# Designing a minibinder for barrier-to-autointegration factor 1

The binder covered a surface of barrier-to-autointegration factor 1, from Pseudocrenilabrinae, where helices presented nonpolar side chains and neighbouring loops offered backbone groups and charged residues. All structures and binding effects here were predicted by computation, and none was measured experimentally.

Target sequence: SPATLQGPYSTQKHRTFVSEPMAGKPVTAVPGIGPTLGRELNREGISKASGLLGQYLVHDRNPQSFNQWVKRSSGANSHQANACTQAMKEWTDNNL

Starting binder, 87 residues: DDDDELDELVEELERYLDYLERKFPGVDKDDIRRLKRHIREAAKRGKRALLEIFVDALLDFLDHQKENKDAIKYLKKMGKKILKRLQ

Here is the predicted structure of the unmutated complex.
Amino acid sequence: SPATLQGPYSTQKHRTFVSEPMAGKPVTAVPGIGPTLGRELNREGISKASGLLGQYLVHDRNPQSFNQWVKRSSGANSHQANACTQAMKEWTDNNL
Amino acid sequence: DDDDELDELVEELERYLDYLERKFPGVDKDDIRRLKRHIREAAKRGKRALLEIFVDALLDFLDHQKENKDAIKYLKKMGKKILKRLQ
């Protein structure tokens, strides 16, 4: 039977993000990415959610590799990196 | 005809990436190769939403470039046309 999403990845932000088209959304729409991390990602050349997905794809959809990249590039803590990594994984699982 | 349209879009996206790579030497060539592979895979499976995201990500990249303004203008115009055809 399908398991319900019940951990920290079941926030309204997460449910909204994985259930909607991604194109055009700001990077701060991604779970785990607030204004501070959004500014850091903008410095890295990422201002849209799709830009962050592009990175997930250049990491060949490897969650561990992408997670480490997010921490290094934005200064995200583990909770923030896990949230955005899970969002990318679930969005791609639903749409690919 | 759907196969023909998607084949044309893939060819356009591959030329887009070739031009982008040439005009922006800081871009990792391995990243371009991986993106081309993902584009071909998405097109083979009819995943237009993923192709849409690729183009949107490329437009995001261009929004952060400060050199080669003519190339940026051209690539933004072409990217927006491709995006609209995907939607």

The binder met this surface mainly through helices 2 and 3. Each variant was made from the running best and compared with it, and mutations were carried forward only where stated.

## 1. L35->I/A57->V

Binder L35, in helix 2, rested against target V58, and binder A57, in helix 3, against target S50. The pair was predicted to leave binding about the same. Both new residues kept those partners, although other helix 3 contacts with target M22, I46 and S50 were lost.

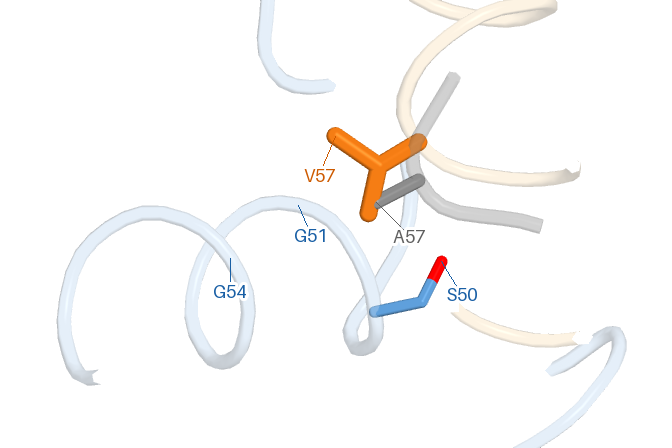
A57->V beside target S50, G51 and G54, with the old side chain gray, the new one orange and target residues blue. In every panel, a dashed line is a polar contact in that particular model; only those that persist from model to model count as bonds in the text.

## 2. I53->K

Binder I53, in helix 3, sat among target M22, A23, S50, L53 and W91. Lysine was predicted to impair binding. The variant could not be placed reliably, perhaps because this largely nonpolar pocket offered little compensation for burying a charge.

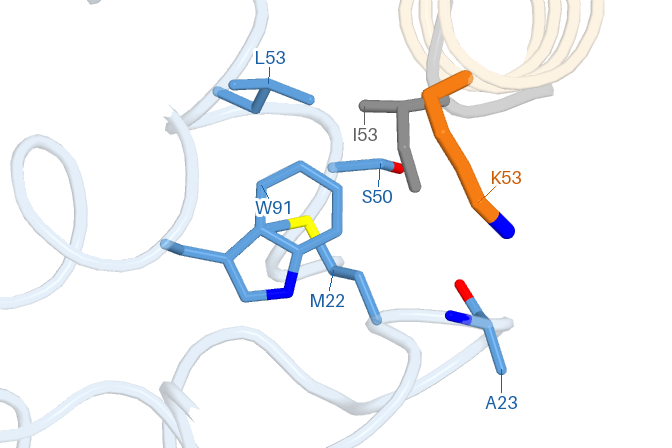
I53->K with target M22, A23, S50, L53 and W91.

## 3. R85->K

Binder R85, in helix 4, had no lasting contact with the target. Predicted binding was essentially unchanged. Lysine also stayed clear of the interface and preserved the positive charge, which probably made the exchange harmless.

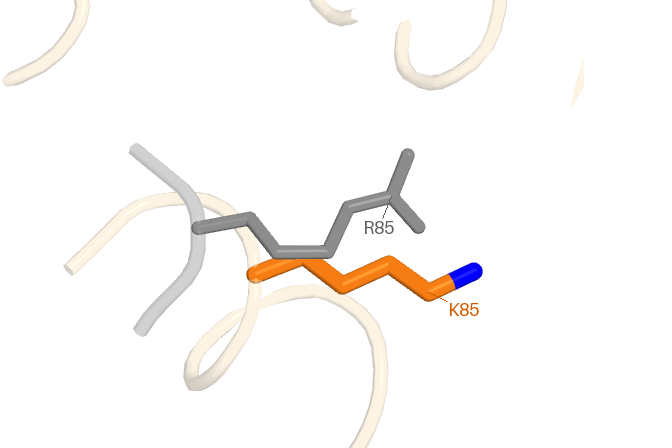
R85->K, with no target residue close enough to draw.

## 4. H64->E

Binder H64, in helix 3, lay against target G45, I46 and S47 and hydrogen-bonded to the G45 backbone. Glutamate was predicted to impair binding severely. No dependable pose emerged, but a carboxylate could plausibly replace neither histidine's flat ring nor its ability to donate a hydrogen bond.

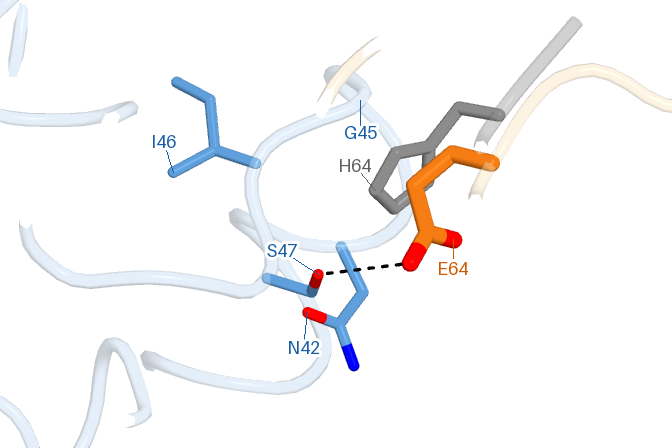
H64->E with target N42, G45, I46 and S47.

## 5. R34->K/L35->I

In binder helix 2, R34 formed a salt bridge with target D60, and L35 touched target V58. Together the mutations were predicted to improve binding, and both entered the running best. The new residues preserved those interactions, while K34 also reached target V58 and hydrogen-bonded to its backbone. That bond may have helped, but neither mutation was tested alone.

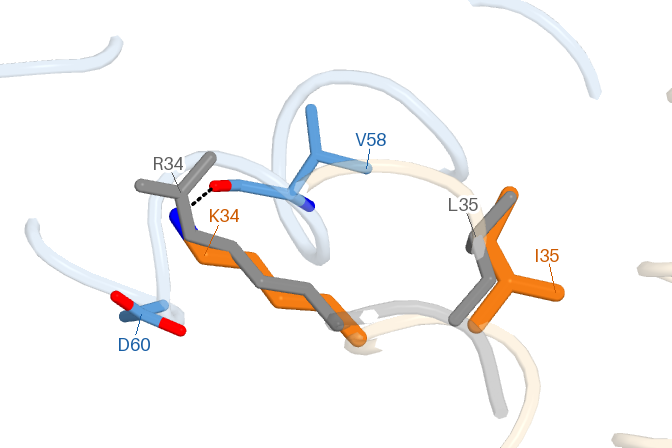
R34->K/L35->I with target V58 and D60.

## 6. K34->Y

Binder K34 now engaged both target V58 and D60. Tyrosine was predicted to impair binding greatly. The pose became uncertain, possibly because a rigid, neutral ring fitted poorly where flexible, positive side chains had served.

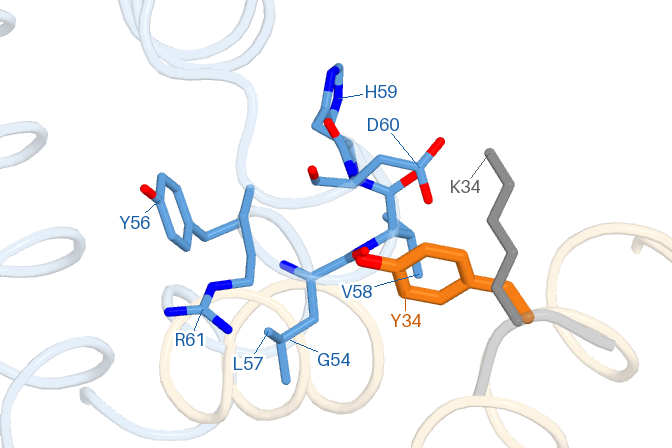
K34->Y, overlaid on the earlier pose, near target L57, V58, D60 and R61.

## 7. A57->G

Binder A57 touched target S50 and hydrogen-bonded to it through the binder backbone. Removing its methyl group was predicted to impair binding. Glycine only grazed target S50 and G51, although binder I53 gained contact with target A23. Lost packing and a more flexible helix were both plausible costs.

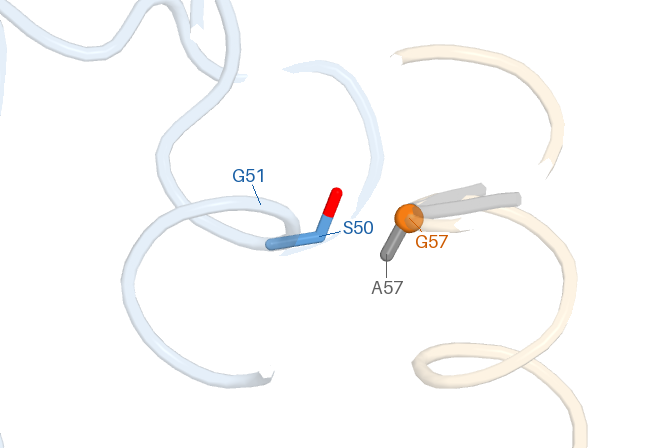
A57->G with target S50 and G51.

## 8. K47->R

Binder K47, in a loop, leaned on target L96. Arginine made no appreciable difference to predicted binding. It only brushed target N95 and L96, while binder I53 gained contact with target A23, suggesting that close packing from this loop position was dispensable.

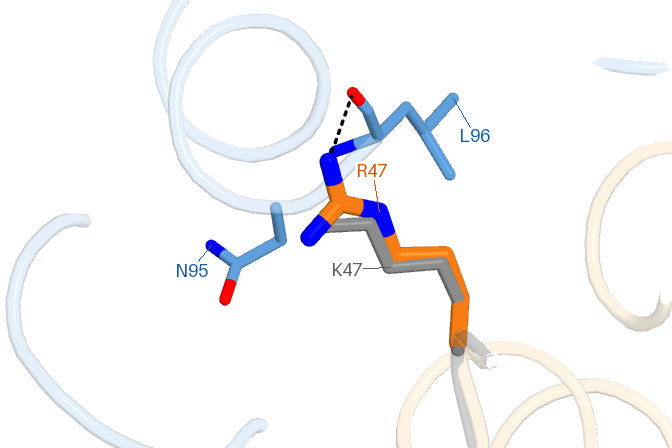
K47->R with target N95 and L96.

## 9. K47->L/D60->K

Binder K47 touched target L96, while binder D60, in helix 3, hydrogen-bonded to the backbone of target S47 and K48. The combination was predicted to impair binding sharply, and its placement was unreliable. Lysine's side chain could not accept hydrogen bonds and may have repelled target K48, but the loop mutation could also have contributed.

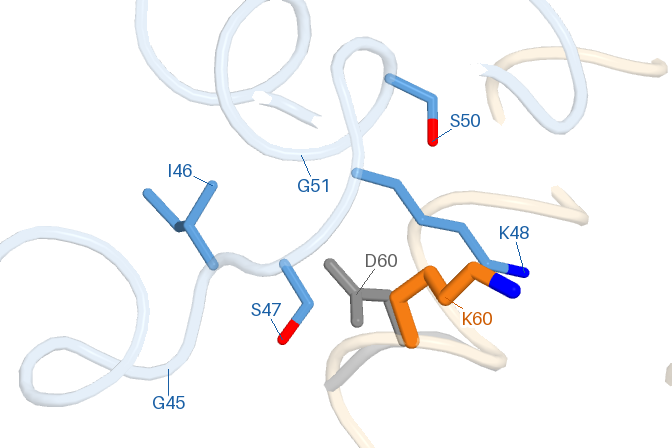
D60->K, overlaid on the earlier pose, near target I46, S47, K48 and S50.

## 10. F61->Y/H64->N

In binder helix 3, F61 skimmed target G45, while H64 covered target G45 to S47 and hydrogen-bonded to target N42 and G45. This pair was predicted to impair binding. Tyrosine remained peripheral, and asparagine scarcely reached target G45 and S47. Losing histidine's contacts was the likelier cause, though it was not isolated.

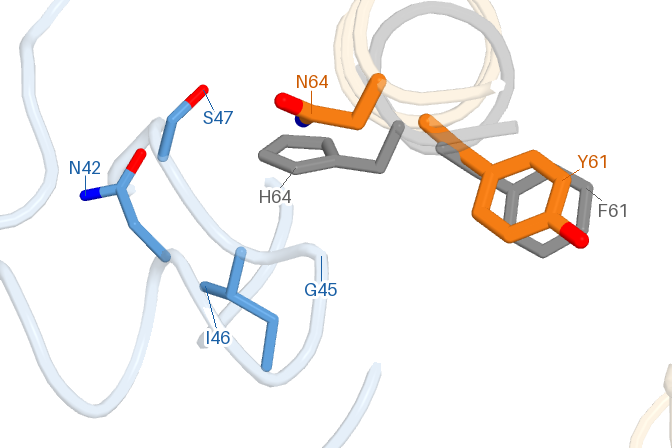
F61->Y/H64->N with target N42, G45, I46 and S47.

## 11. Y16->L

Binder Y16, in helix 1, made no persistent target contact. Leucine was predicted to improve binding and was carried forward. It had no regular target partner either, so the contacts did not explain the gain.

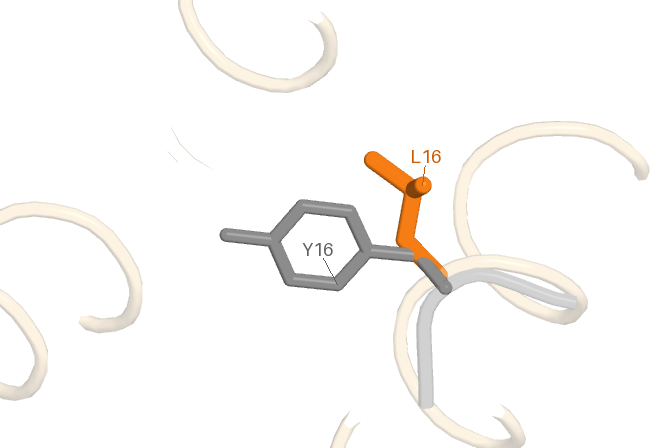
Y16->L, with no target residue near enough to show.

## 12. E21->A

Binder E21, also in helix 1, lay away from the interface. Alanine was predicted to improve binding and joined the running best. It remained out of contact, but binder L50 now met target L57, and binder F54 met target G54. Binder K34 lost its salt bridge to target D60, and binder D56 its packing against target K48. Alanine's preference for helices may have acted indirectly.

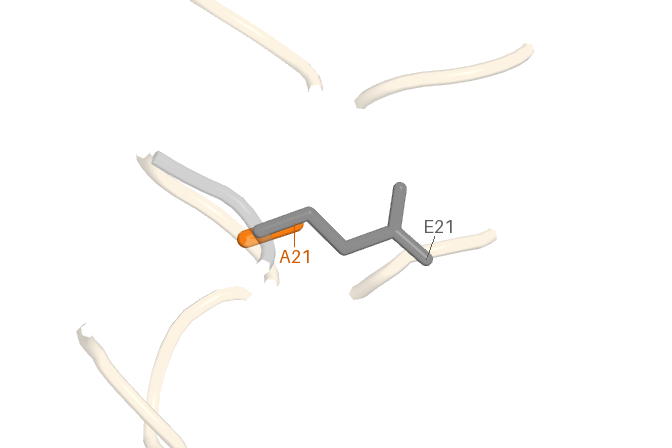
E21->A, with no target residue within drawing distance.

## 13. A57->V

Binder A57 still rested on target S50. Valine, introduced alone this time, was predicted to impair binding strongly. It touched target S50 and G54, and helix 2 gained contacts, but binder L50 and F54 lost those just acquired. Extra bulk may have disturbed this particular fit. Its tolerance in variant 1 suggested that the cost depended on the surrounding sequence.

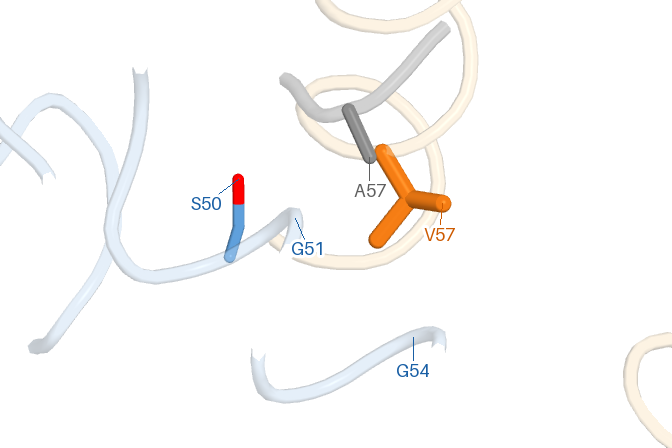
A57->V with target S50, G51 and G54.

## 14. D31->L/K47->L

Binder D31, in helix 2, touched target V58, and binder K47 touched target L96. The two leucines were predicted to impair binding substantially. L31 kept its partner, L47 hardly reached target N95, and binder L50 and F54 parted from target L57 and G54, respectively. Looser packing may have mattered, but neither mutation could be singled out.

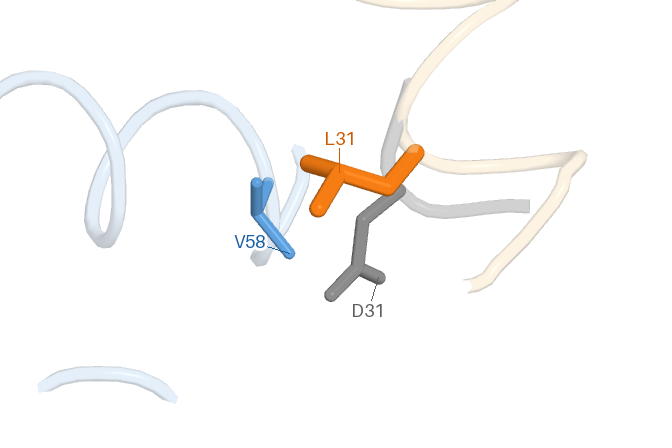
D31->L with target V58.

## 15. D56->A/A57->G

Binder D56, in helix 3, formed a salt bridge with target K48 and hydrogen bonds with target S50 and the G24 backbone. Binder A57 also touched S50. Shortening both was predicted to impair binding greatly. Each retained only a glancing contact with target S50, so the lost polar network probably compounded the cost already seen for glycine.

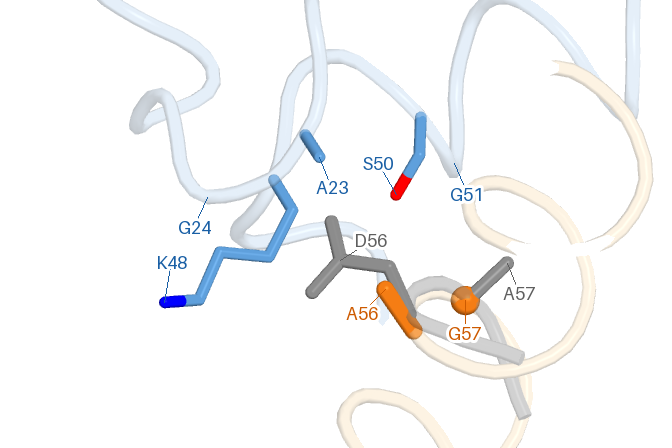
D56->A/A57->G with target A23, G24, K48, S50 and G51.

## 16. A57->T

Binder A57 sat against target S50. Threonine was predicted to impair binding severely. It hydrogen-bonded to that serine, but neither it nor binder D56 packed against it any longer. As with valine, a branched side chain seemed ill suited to this running best.

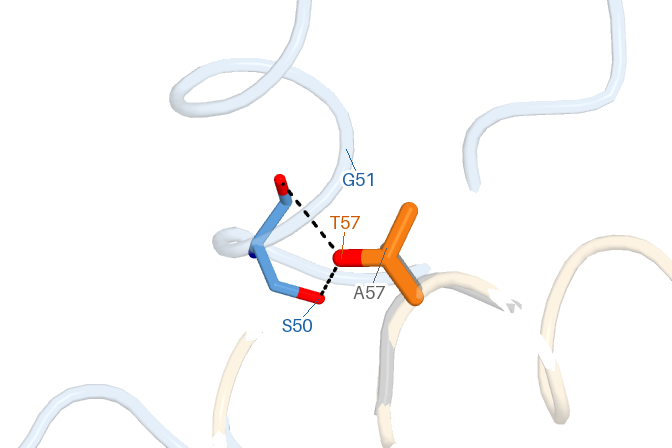
A57->T with target S50 and G51.

## 17. L50->K

Binder L50, in helix 3, contacted target L57 and L96. Lysine was predicted to improve binding greatly and was kept. It lay against target N95 and hydrogen-bonded to it. Binder I35, K47 and I53 gained contacts with target L57, N95 and A23, respectively, while binder F54 left target G54. A long hydrogen-bond donor apparently suited this polar edge.

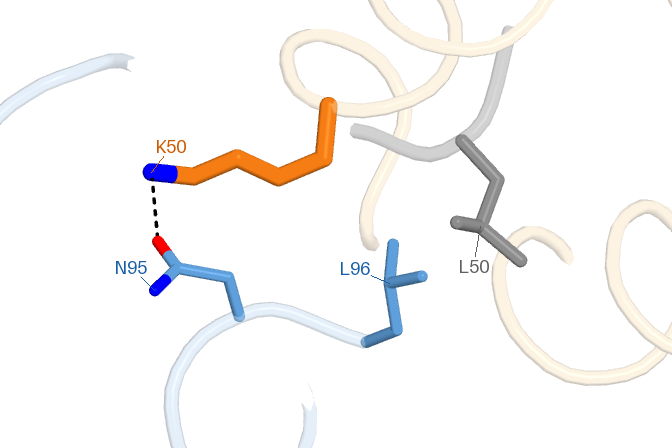
L50->K with target N95 and L96, the earlier binder overlaid on the variant's pose.

## 18. D31->F/I35->L

Binder D31 touched target V58, and binder I35 touched target L57 and V58. The pair was predicted to impair binding heavily. Phenylalanine added contact with target Q55, but leucine did not reach target L57, and binder K34 lost its bond to the target backbone. Either mutation may have shifted helix 2.

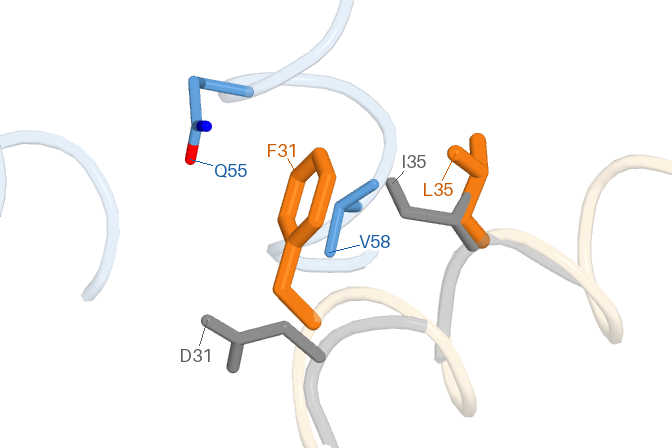
D31->F/I35->L with target Q55 and V58, the earlier binder overlaid on the variant's pose.

## 19. I53->L

Binder I53 occupied the pocket formed by target M22, A23, S50, L53 and W91. Its isomer leucine was predicted to impair binding strongly. Of those partners, only target L53 and W91 remained, suggesting that the pocket selected for shape as well as nonpolar character.

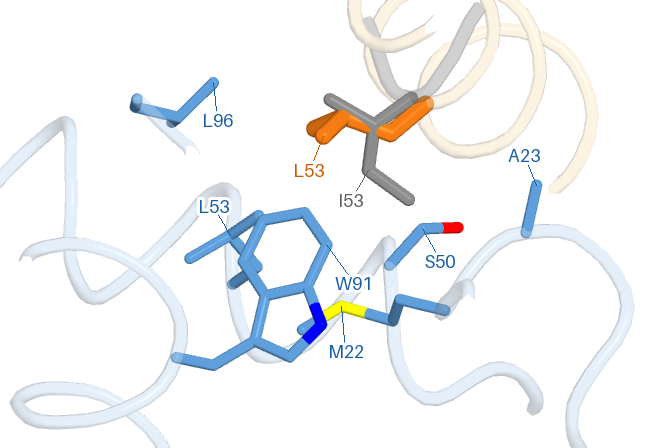
I53->L with target M22, A23, S50, L53, W91 and L96.

## The final design and the target's preferences

The overall best was variant 17, carrying Y16->L/E21->A/R34->K/L35->I/L50->K. It had a confidently modelled interface and was predicted to bind far better than the start.

Final binder: DDDDELDELVEELERLLDYLARKFPGVDKDDIRKIKRHIREAAKRGKRAKLEIFVDALLDFLDHQKENKDAIKYLKKMGKKILKRLQ

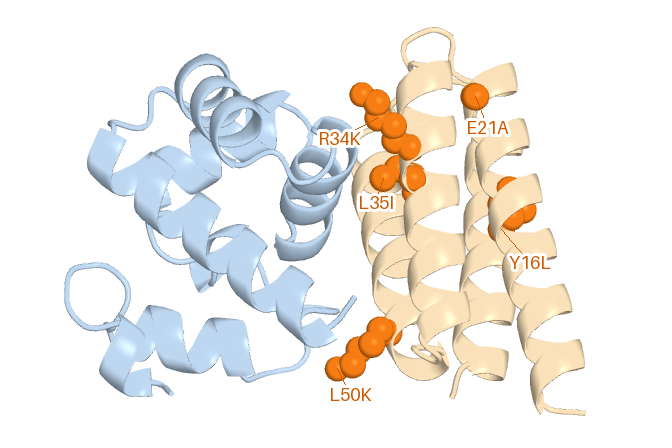
The final complex, with the target pale blue, the binder pale orange and side chains differing from the start as orange spheres.

On binder helix 3, the predictions favored isoleucine at 53 in the pocket beside target W91, alanine at 57 against target S50, and lysine at 50 reaching target N95. They also favored retaining binder D56, D60 and H64, whose polar side chains engaged the target's loops, although the aspartates were changed only in pairs with other residues.

On binder helix 2, they favored D31, K34 and I35 together around target V58, while the untested binder H38 bonded to the backbone of target L57. Away from the interface, leucine at 16 and alanine at 21 were preferred.

The predictions argued against lysine or leucine at binder position 53, tyrosine at 34, glutamate at 64, and glycine or, in later designs, branched residues at 57. They also disfavored the paired changes that removed binder D56 or D60 or put a large nonpolar side chain at 31.